Side-chain swaps in an antibody Fv against thymidylate kinase

The target is thymidylate kinase, or possibly one domain of it: MNDTVNHPRYYTAYKGIEVIQLTEQLPFNRGNAVKYVARAGLKSKETEVQDLEKAAWYIQREIARIKEEAK

The starting Fv, numbered sequentially along each chain: VH: EVQLVESGGGLVQPGGSLRLSCAASGYTDDVYYINWVRQAPGKGLEWVGRIFPGDSDTQYSGKFKGRFTISADTSKNTAYLQMNSLRAEDTAVYYCARADFLYMFGPDVWGQGTLVTVSS VL: DIQMTQSPSSLSASVGDRVTITCRSSQSIKDLLGNNNLEWYQQKPGKAPKLLIYKASNLESGVPSRFSGSGSGTDFTLTISSLQPEDFATYYCFQGTFTGSTFGQGTKVEIK

Predicted starting complex, target first:
């Protein structure tokens, strides 16, 4: 059982890898996109699609940010 | 179940400043914007701006750039609208509003509004 | 900023009438996933706006089925198939992108 507030089990499902170790190094939108891709289906099967939709939203937000900076 | 309550409206002289608060309660998704929208007496709705509390990023209508600032304190579930250099045409009911749905810009939850009157 | 133009600015109608309101954007509001991020709101005097339609054509929960939305790209329509006494109100379209949002100027629907 691994349900501590700081390290929810669904963030540690990948063989000794905590997703937060990577996502803390990424810009905000990119880190959140990776977080929701990695989490999809692990927290709850009922929310798998929703997690992927959140990831897509953060990717779109990052693309918009980059385009706005290029102006 | 999500509720928003604005406060801080009132009478202010031209050139003055006022800070509005938007307190949120109830369950919410972690992907949302808090918008500020105003409505002058007898006029239509006007989008002022919004904040993404997750990273404090803001967008503003070009009409208000430089005079209005939106911020949030996530520990208090509260967003703020700081209004400076107020003018008579800023007289309006000010709403805060939040989308409760994933990846939607349009709000589905609205506060009751707070009246700001700018008059000598 | 994207401009949103509603038509008409006002209209008079009787209970039972079919009402159509249009909204035109100055440029396409479709996102990278193909969604039209266009909402329709109803507002009665002294009240906050109420969401009717989201993403151009989706009926919000609890909104009567006589309301419908259609359109894509730059041209959008709100339709009330049979106007009821509680539908006399002002209607607004709203667009959003990651860089900003805009309301249309509103359409007041009055009793004939």

All structures and binding effects here are predictions from computer-built interfaces, not measurements.

1. Does heavy-chain Tyr33→Phe retain, exceed or fall short of the predicted binding of its parent, the starting design? Tyr33, in CDR-H1, lies against target Trp57. Result: It falls far short. The model cannot place the variant with confidence. Only a hydroxyl is removed, so that group may help position the ring, though the parent's contacts show no target hydrogen bond to explain the loss.

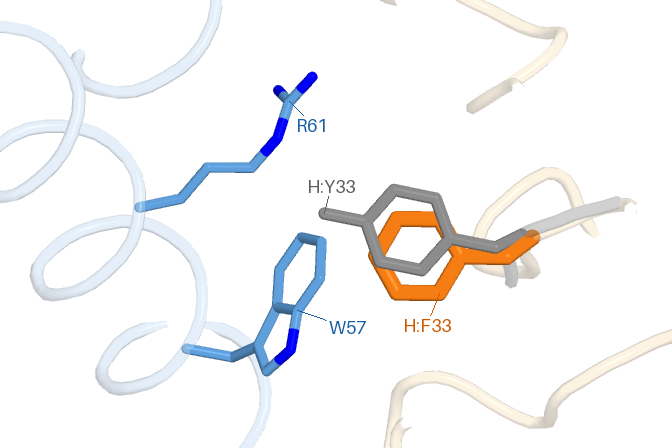
Heavy-chain Tyr33→Phe, laid onto the parent's pose, with the old side chain gray, the new one orange and target Trp57 and Arg61 blue. Throughout, dashed lines are the polar contacts of just the one model drawn; the description keeps to bonds found in a majority of the models.

2. How would heavy-chain Asp55→Pro and Asp57→His, with light-chain Leu33→Met, change predicted engagement? Both CDR-H2 aspartates form salt bridges with target Arg61, Asp55 also touches target Phe28, and Leu33 in CDR-L1 meets target Gln60. Result: They weaken engagement in the model. No reliable pose emerges. Stripping both negative charges from beside the arginine could be responsible, but the three swaps cannot be judged separately.

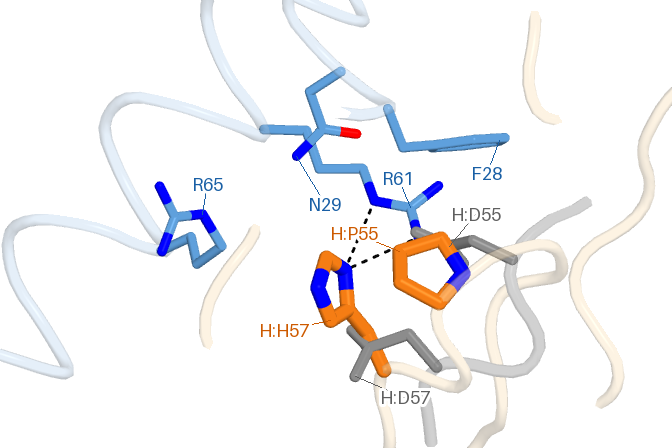
Heavy-chain Asp55→Pro and Asp57→His near target Phe28, Arg61 and Arg65.

3. Would light-chain Thr99→Val count as affinity-maturing in the model? Thr99, in CDR-L3, rests against target Glu68. Result: No, it sharply erodes predicted affinity. The binding arrangement becomes uncertain. Valine has nearly threonine's shape, with a methyl in place of the hydroxyl, which suggests that this spot beside a charged residue prefers a polar side chain.

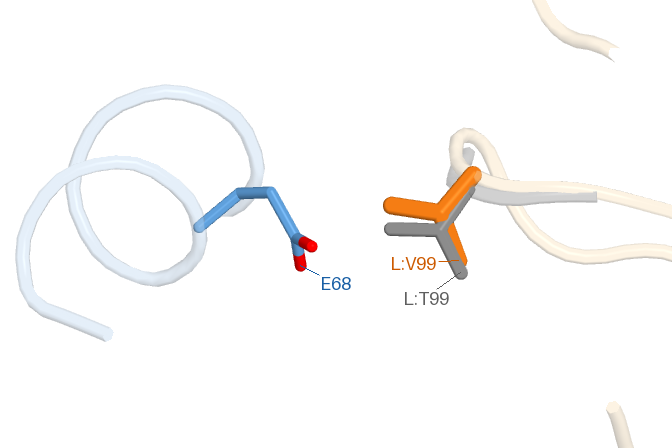
Light-chain Thr99→Val, laid onto the parent's pose, beside target Glu68.

4. Is any binding penalty expected from heavy-chain Asp30→Trp, Asp55→Leu and Asp57→Gln? Asp30, in CDR-H1, hydrogen-bonds to target Tyr36 and pairs with target Lys54. The other two pair with target Arg61, and Asp55 also contacts target Phe28. Result: Yes, a large predicted penalty. The variant has no dependable docked position. Three acids facing basic residues give way to larger, neutral groups, so lost charge pairing and crowding are both plausible.

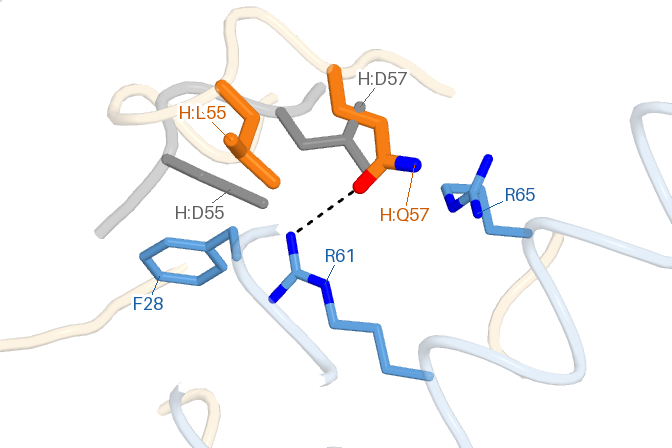
Heavy-chain Asp55→Leu and Asp57→Gln near target Phe28, Arg61 and Arg65.

5. Do heavy-chain Phe52→Tyr and Asp55→Gly, with light-chain Leu32→Ser, improve modelled recognition? Phe52, in CDR-H2, nestles among target Phe28, Trp57, Tyr58 and Arg61, while Asp55 meets Phe28 and Arg61. Leu32, in CDR-L1, touches target Gln60 and Ile63, and its backbone hydrogen-bonds to Gln60. Result: No, modelled recognition worsens greatly. The placement is unresolved. A hydroxyl added to an aromatic cluster, a missing salt bridge and reduced hydrophobic contact could each contribute.

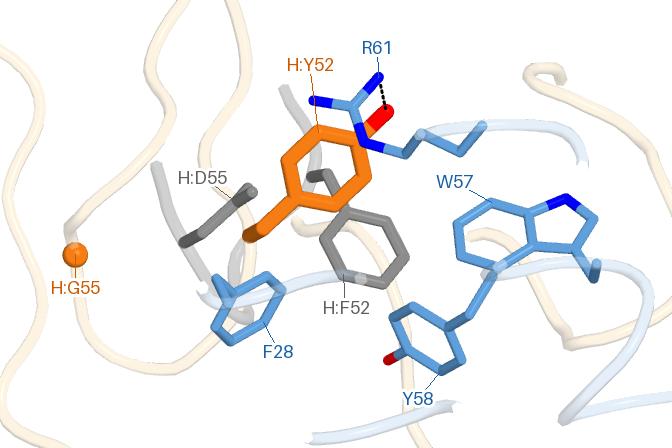
Heavy-chain Phe52→Tyr and Asp55→Gly among target Phe28, Trp57, Tyr58 and Arg61.

6. Does light-chain Phe98→Gln match, beat or trail the parent's predicted binding? This CDR-L3 ring lies across target Trp57, Gln60, Arg61 and Ala64. Result: It trails far behind. The model settles on no trustworthy complex. A flexible, polar amide is probably a poor substitute for a flat ring covering this stretch of helix.

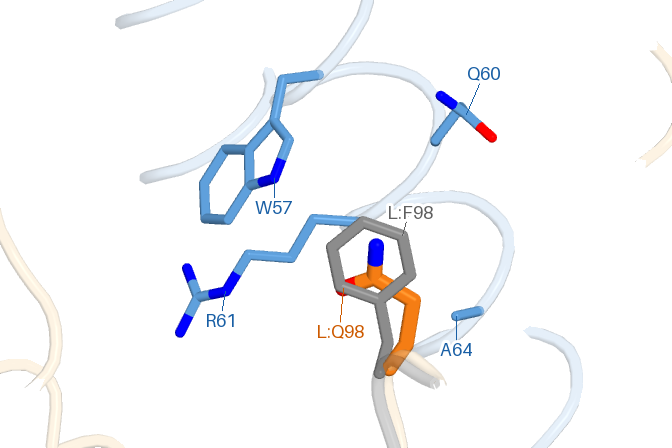
Light-chain Phe98→Gln, laid onto the parent's pose, with target Trp57, Gln60, Arg61 and Ala64.

7. What would heavy-chain Asp29→Val and Gly54→Ser, with light-chain Phe98→Met, do to predicted engagement? Asp29, in CDR-H1, forms a salt bridge with target Lys54, Gly54 in CDR-H2 grazes target Phe28, and Phe98 covers the patch around target Trp57. Result: They weaken it severely in the model. New contacts cannot be assigned reliably. The variant gives up a charge pair, a flexible glycine and an aromatic ring together, so the cause stays open.

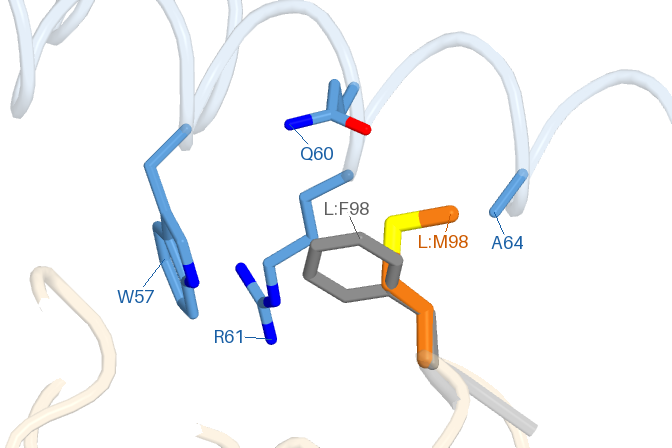
Light-chain Phe98→Met, laid onto the parent's pose, with target Trp57, Gln60, Arg61 and Ala64.

8. Would light-chain Phe98→Leu mature predicted affinity? The parent's ring again contacts target Trp57, Gln60, Arg61 and Ala64. Result: No, predicted affinity drops steeply. The pose is in doubt. Since leucine is also hydrophobic, greasiness alone seems insufficient, and the ring's breadth and flatness probably matter.

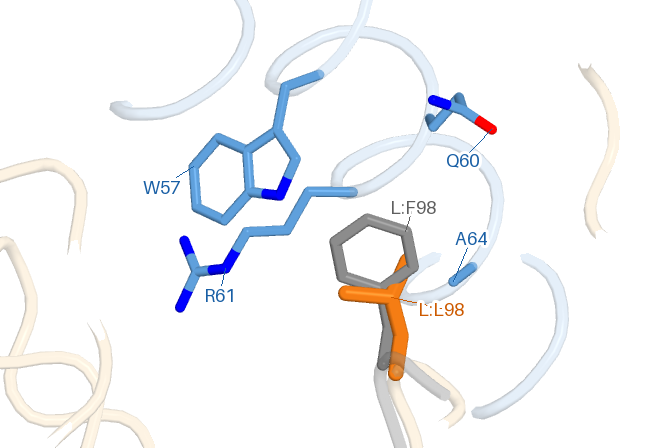
Light-chain Phe98→Leu facing target Trp57, Gln60, Arg61 and Ala64.

9. Is there a computed binding penalty for light-chain Phe98→Thr? It replaces the same ring, spanning target Trp57, Gln60, Arg61 and Ala64, with a short, branched side chain. Result: Yes, a steep computed penalty. No convincing binding mode appears. Threonine probably cannot reach across the surface that phenylalanine covers.

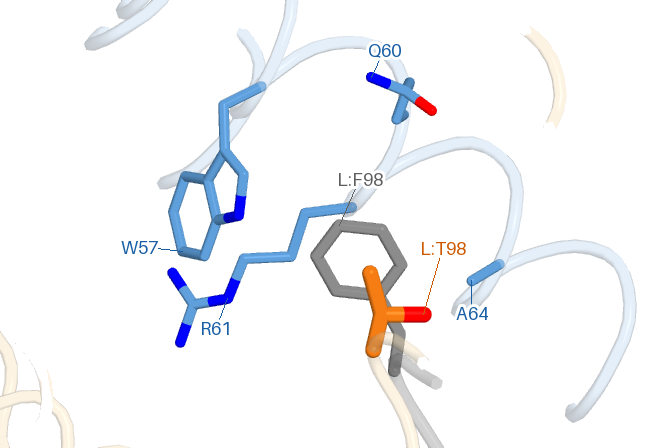
Light-chain Phe98→Thr opposite target Trp57, Gln60, Arg61 and Ala64.

10. Do heavy-chain Asp57→Ser and Leu102→Gln, with light-chain Glu60→Gln, confer improved recognition in the model? Asp57 pairs with target Arg61, Leu102 in CDR-H3 leans on target Gln50, and Glu60 in CDR-L2 has no stable contact with the target. Result: Yes, predicted recognition improves, and this variant becomes the parent. Ser57 hydrogen-bonds to Arg61, Gln102 only brushes Gln50, and light-chain Gln60 still makes no lasting contact. Elsewhere, heavy-chain Phe101 gains contact with target Glu53, and heavy-chain Met104 with target Trp57. CDR-H3 may be settling more snugly against the helix, though no single swap can take the credit.

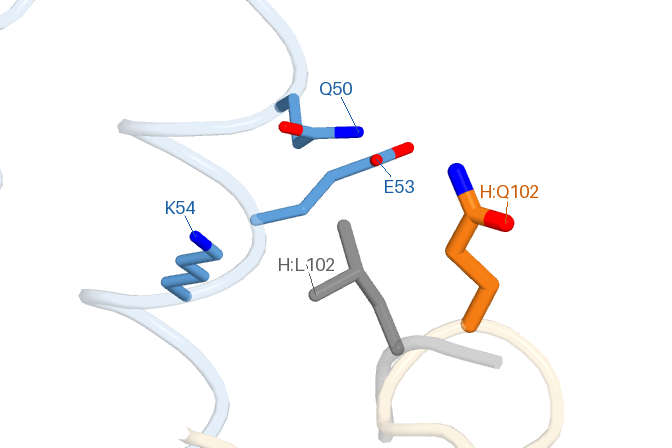
Heavy-chain Leu102→Gln near target Gln50, Glu53 and Lys54.

11. Does light-chain Thr99→Asp retain, exceed or fall short of the new parent's predicted binding? Thr99 still sits against target Glu68. Result: It roughly retains it, and the parent keeps threonine. Asp99 brings a negative charge close to Glu68, which should be unfavorable, yet little changes. Given the valine result on the earlier parent, polarity may matter more here than charge, perhaps because water screens the repulsion.

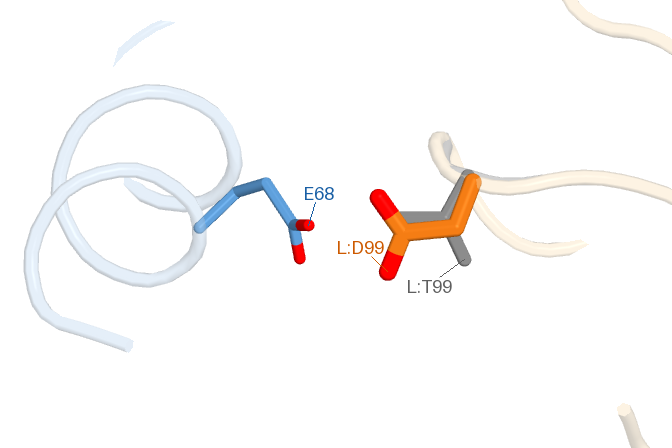
Light-chain Thr99→Asp beside target Glu68.

12. How would heavy-chain Asp55→Tyr alter modelled engagement? Asp55 touches target Phe28 and supplies the remaining salt bridge to target Arg61. Result: It greatly weakens modelled engagement. The Fv cannot be docked with any certainty. A ring might in principle stack against either residue, but here that apparently does not repay the lost charge and added bulk.

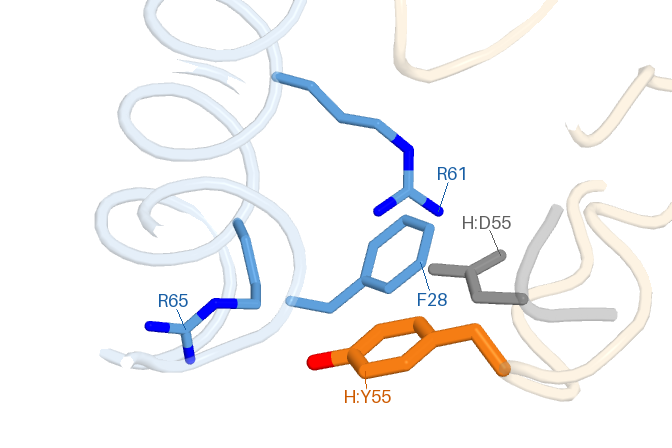
Heavy-chain Asp55→Tyr near target Phe28, Arg61 and Arg65.

13. Would heavy-chain Val31→Thr and Gly54→Asn, with light-chain Phe98→Arg, be predicted to mature affinity? Val31, in CDR-H1, fits against target Lys54, Trp57 and Tyr58. Gly54 skims target Phe28, and Phe98 lies over target Trp57, Gln60, Arg61 and Ala64. Result: No, they badly erode predicted affinity. The geometry is unreliable. Losing Phe98 could suffice, judging by its single swaps, and arginine would add positive charge near Arg61. The two heavy-chain swaps cannot be judged from this.

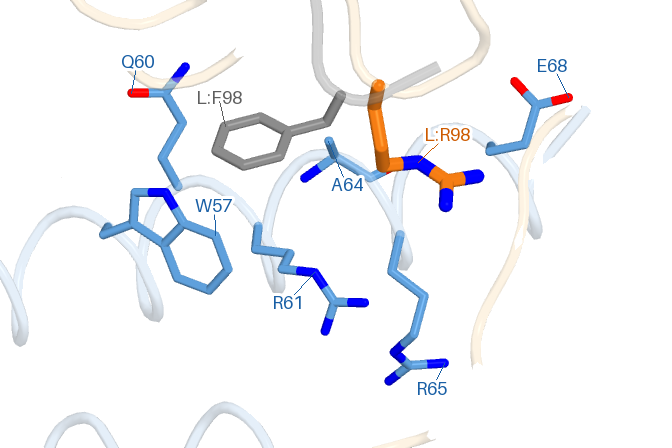
Light-chain Phe98→Arg with target Trp57, Gln60, Arg61, Ala64, Arg65 and Glu68.

14. Any predicted binding penalty from heavy-chain Asp55→Leu alone? The aspartate contacts target Phe28 and pairs with target Arg61. Result: Yes, a large one is predicted. The model offers no credible pose. Leucine resembles aspartate in shape and could suit Phe28, so the loss points to the carboxylate as the important feature.

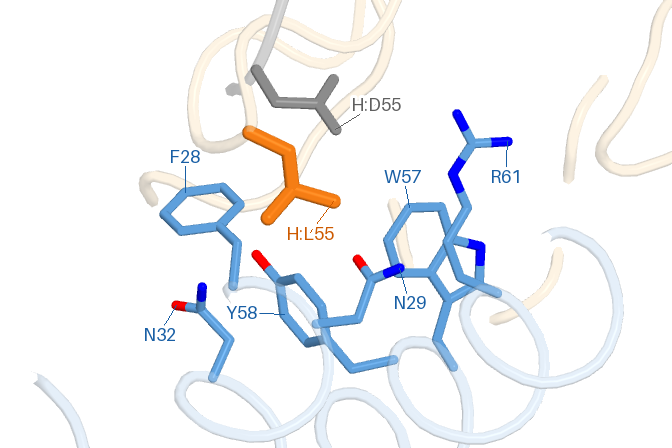
Heavy-chain Asp55→Leu with target Phe28, Trp57, Tyr58 and Arg61.

15. Does heavy-chain Ser57→Gly give better computed recognition? Ser57 hydrogen-bonds to target Arg61. Result: Yes, computed recognition improves, and the variant becomes the parent. Gly57 makes only glancing contact with Arg61, and light-chain Leu33 loses its contact with target Gln60. These losses do not explain a gain. Glycine may let CDR-H2 bend more comfortably or leave the arginine more room.

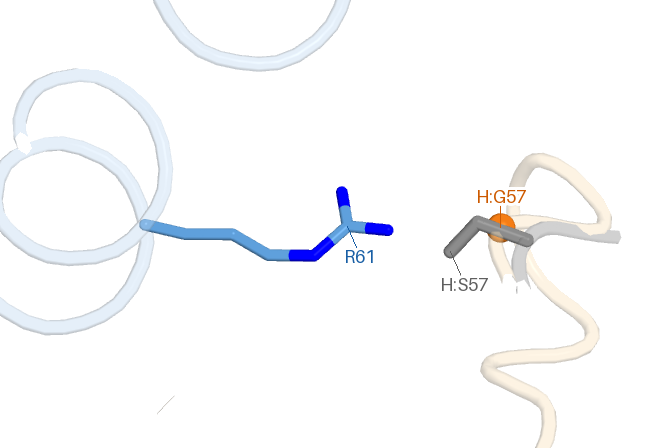
Heavy-chain Ser57→Gly beside target Arg61.

16. With Gly57 now in the parent, does heavy-chain Asp55→Tyr keep, raise or lower predicted binding? Asp55 still meets target Phe28 and pairs with target Arg61. Result: It lowers predicted binding drastically. The placement is again uncertain. Trimming the nearby side chain does not rescue tyrosine, consistent with a need for the acid at position 55.

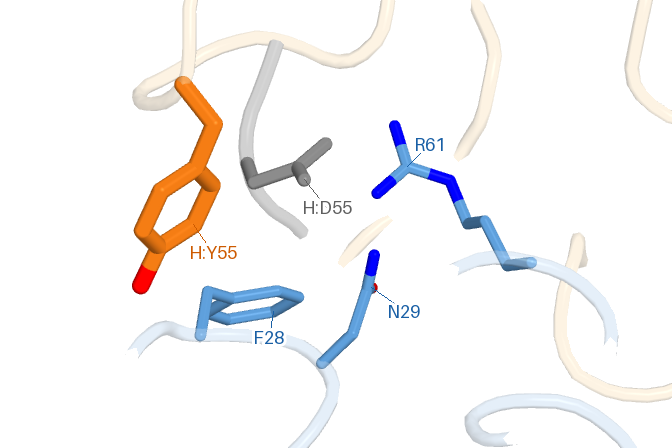
Heavy-chain Asp55→Tyr near target Phe28, Asn29 and Arg61.

17. How would heavy-chain Gly57→Glu change predicted engagement? Gly57 lies just within reach of target Arg61. Result: It weakens engagement sharply in the model. No well-defined complex forms. Glutamate could in principle pair with the arginine, but the shorter aspartate, serine and glycine all allow a pose, so its length may be the obstacle. An opposite charge nearby does not guarantee a useful salt bridge.

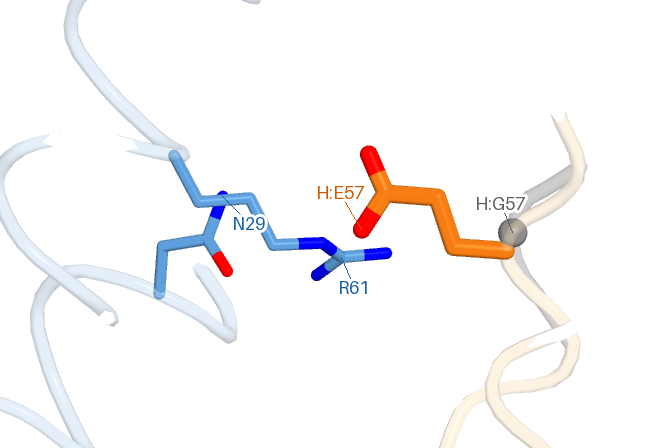
Heavy-chain Gly57→Glu, laid onto the parent's pose, near target Asn29 and Arg61.

18. Would heavy-chain Val31→Ile be an affinity-maturing swap in the model? Val31 is tucked against target Lys54, Trp57 and Tyr58. Result: Yes, it matures predicted affinity and is carried forward. Ile31 touches the same residues. Its extra carbon probably fills the space beside the two rings and the lysine's hydrocarbon stem more fully, while preserving valine's branching.

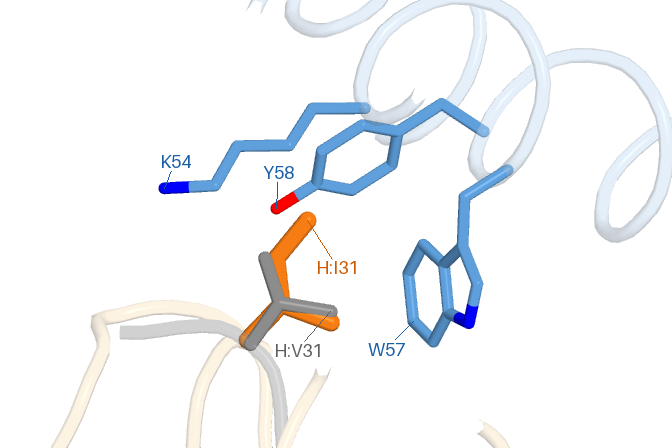
Heavy-chain Val31→Ile against target Lys54, Trp57 and Tyr58.

This last variant is the best overall, with a confidently modelled interface and predicted binding far better than the start. It carries heavy-chain Val31→Ile, Asp57→Gly (by way of serine) and Leu102→Gln, plus light-chain Glu60→Gln.

The final sequence: VH: EVQLVESGGGLVQPGGSLRLSCAASGYTDDIYYINWVRQAPGKGLEWVGRIFPGDSGTQYSGKFKGRFTISADTSKNTAYLQMNSLRAEDTAVYYCARADFQYMFGPDVWGQGTLVTVSS VL: DIQMTQSPSSLSASVGDRVTITCRSSQSIKDLLGNNNLEWYQQKPGKAPKLLIYKASNLQSGVPSRFSGSGSGTDFTLTISSLQPEDFATYYCFQGTFTGSTFGQGTKVEIK

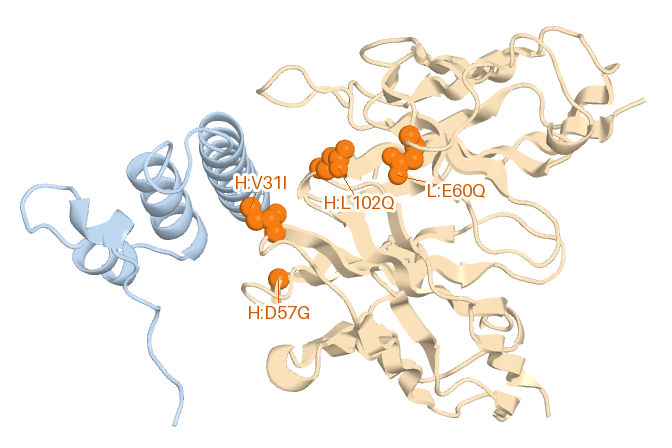
The whole final complex, with the target pale blue, the binder pale orange and the side chains that differ from the start as orange spheres.

What, then, does this target want? The predictions favor aromatic and hydrophobic side chains around target Trp57, supplied by heavy-chain Ile31, Tyr33, Phe52, Phe101 and Met104 and light-chain Phe98. Single swaps support isoleucine over valine at heavy-chain 31, tyrosine over phenylalanine at heavy-chain 33, and keeping the ring at light-chain 98. Nearby, light-chain Asp31 and Leu32 meet target Gln60, and light-chain Leu33 meets target Ala56.

Around this core, the predictions favor well-placed acids: heavy-chain Asp55 for target Arg61, and probably heavy-chain Asp29 and Asp30 for target Lys54, although those two are never swapped alone. Heavy-chain 57 does best with glycine, and light-chain 99, beside target Glu68, with a small polar residue. The choices to avoid, by these predictions, are a non-aromatic residue at light-chain 98, a neutral one at heavy-chain 55, a long one at heavy-chain 57, and loss of the hydroxyl at heavy-chain 33 or of polarity at light-chain 99.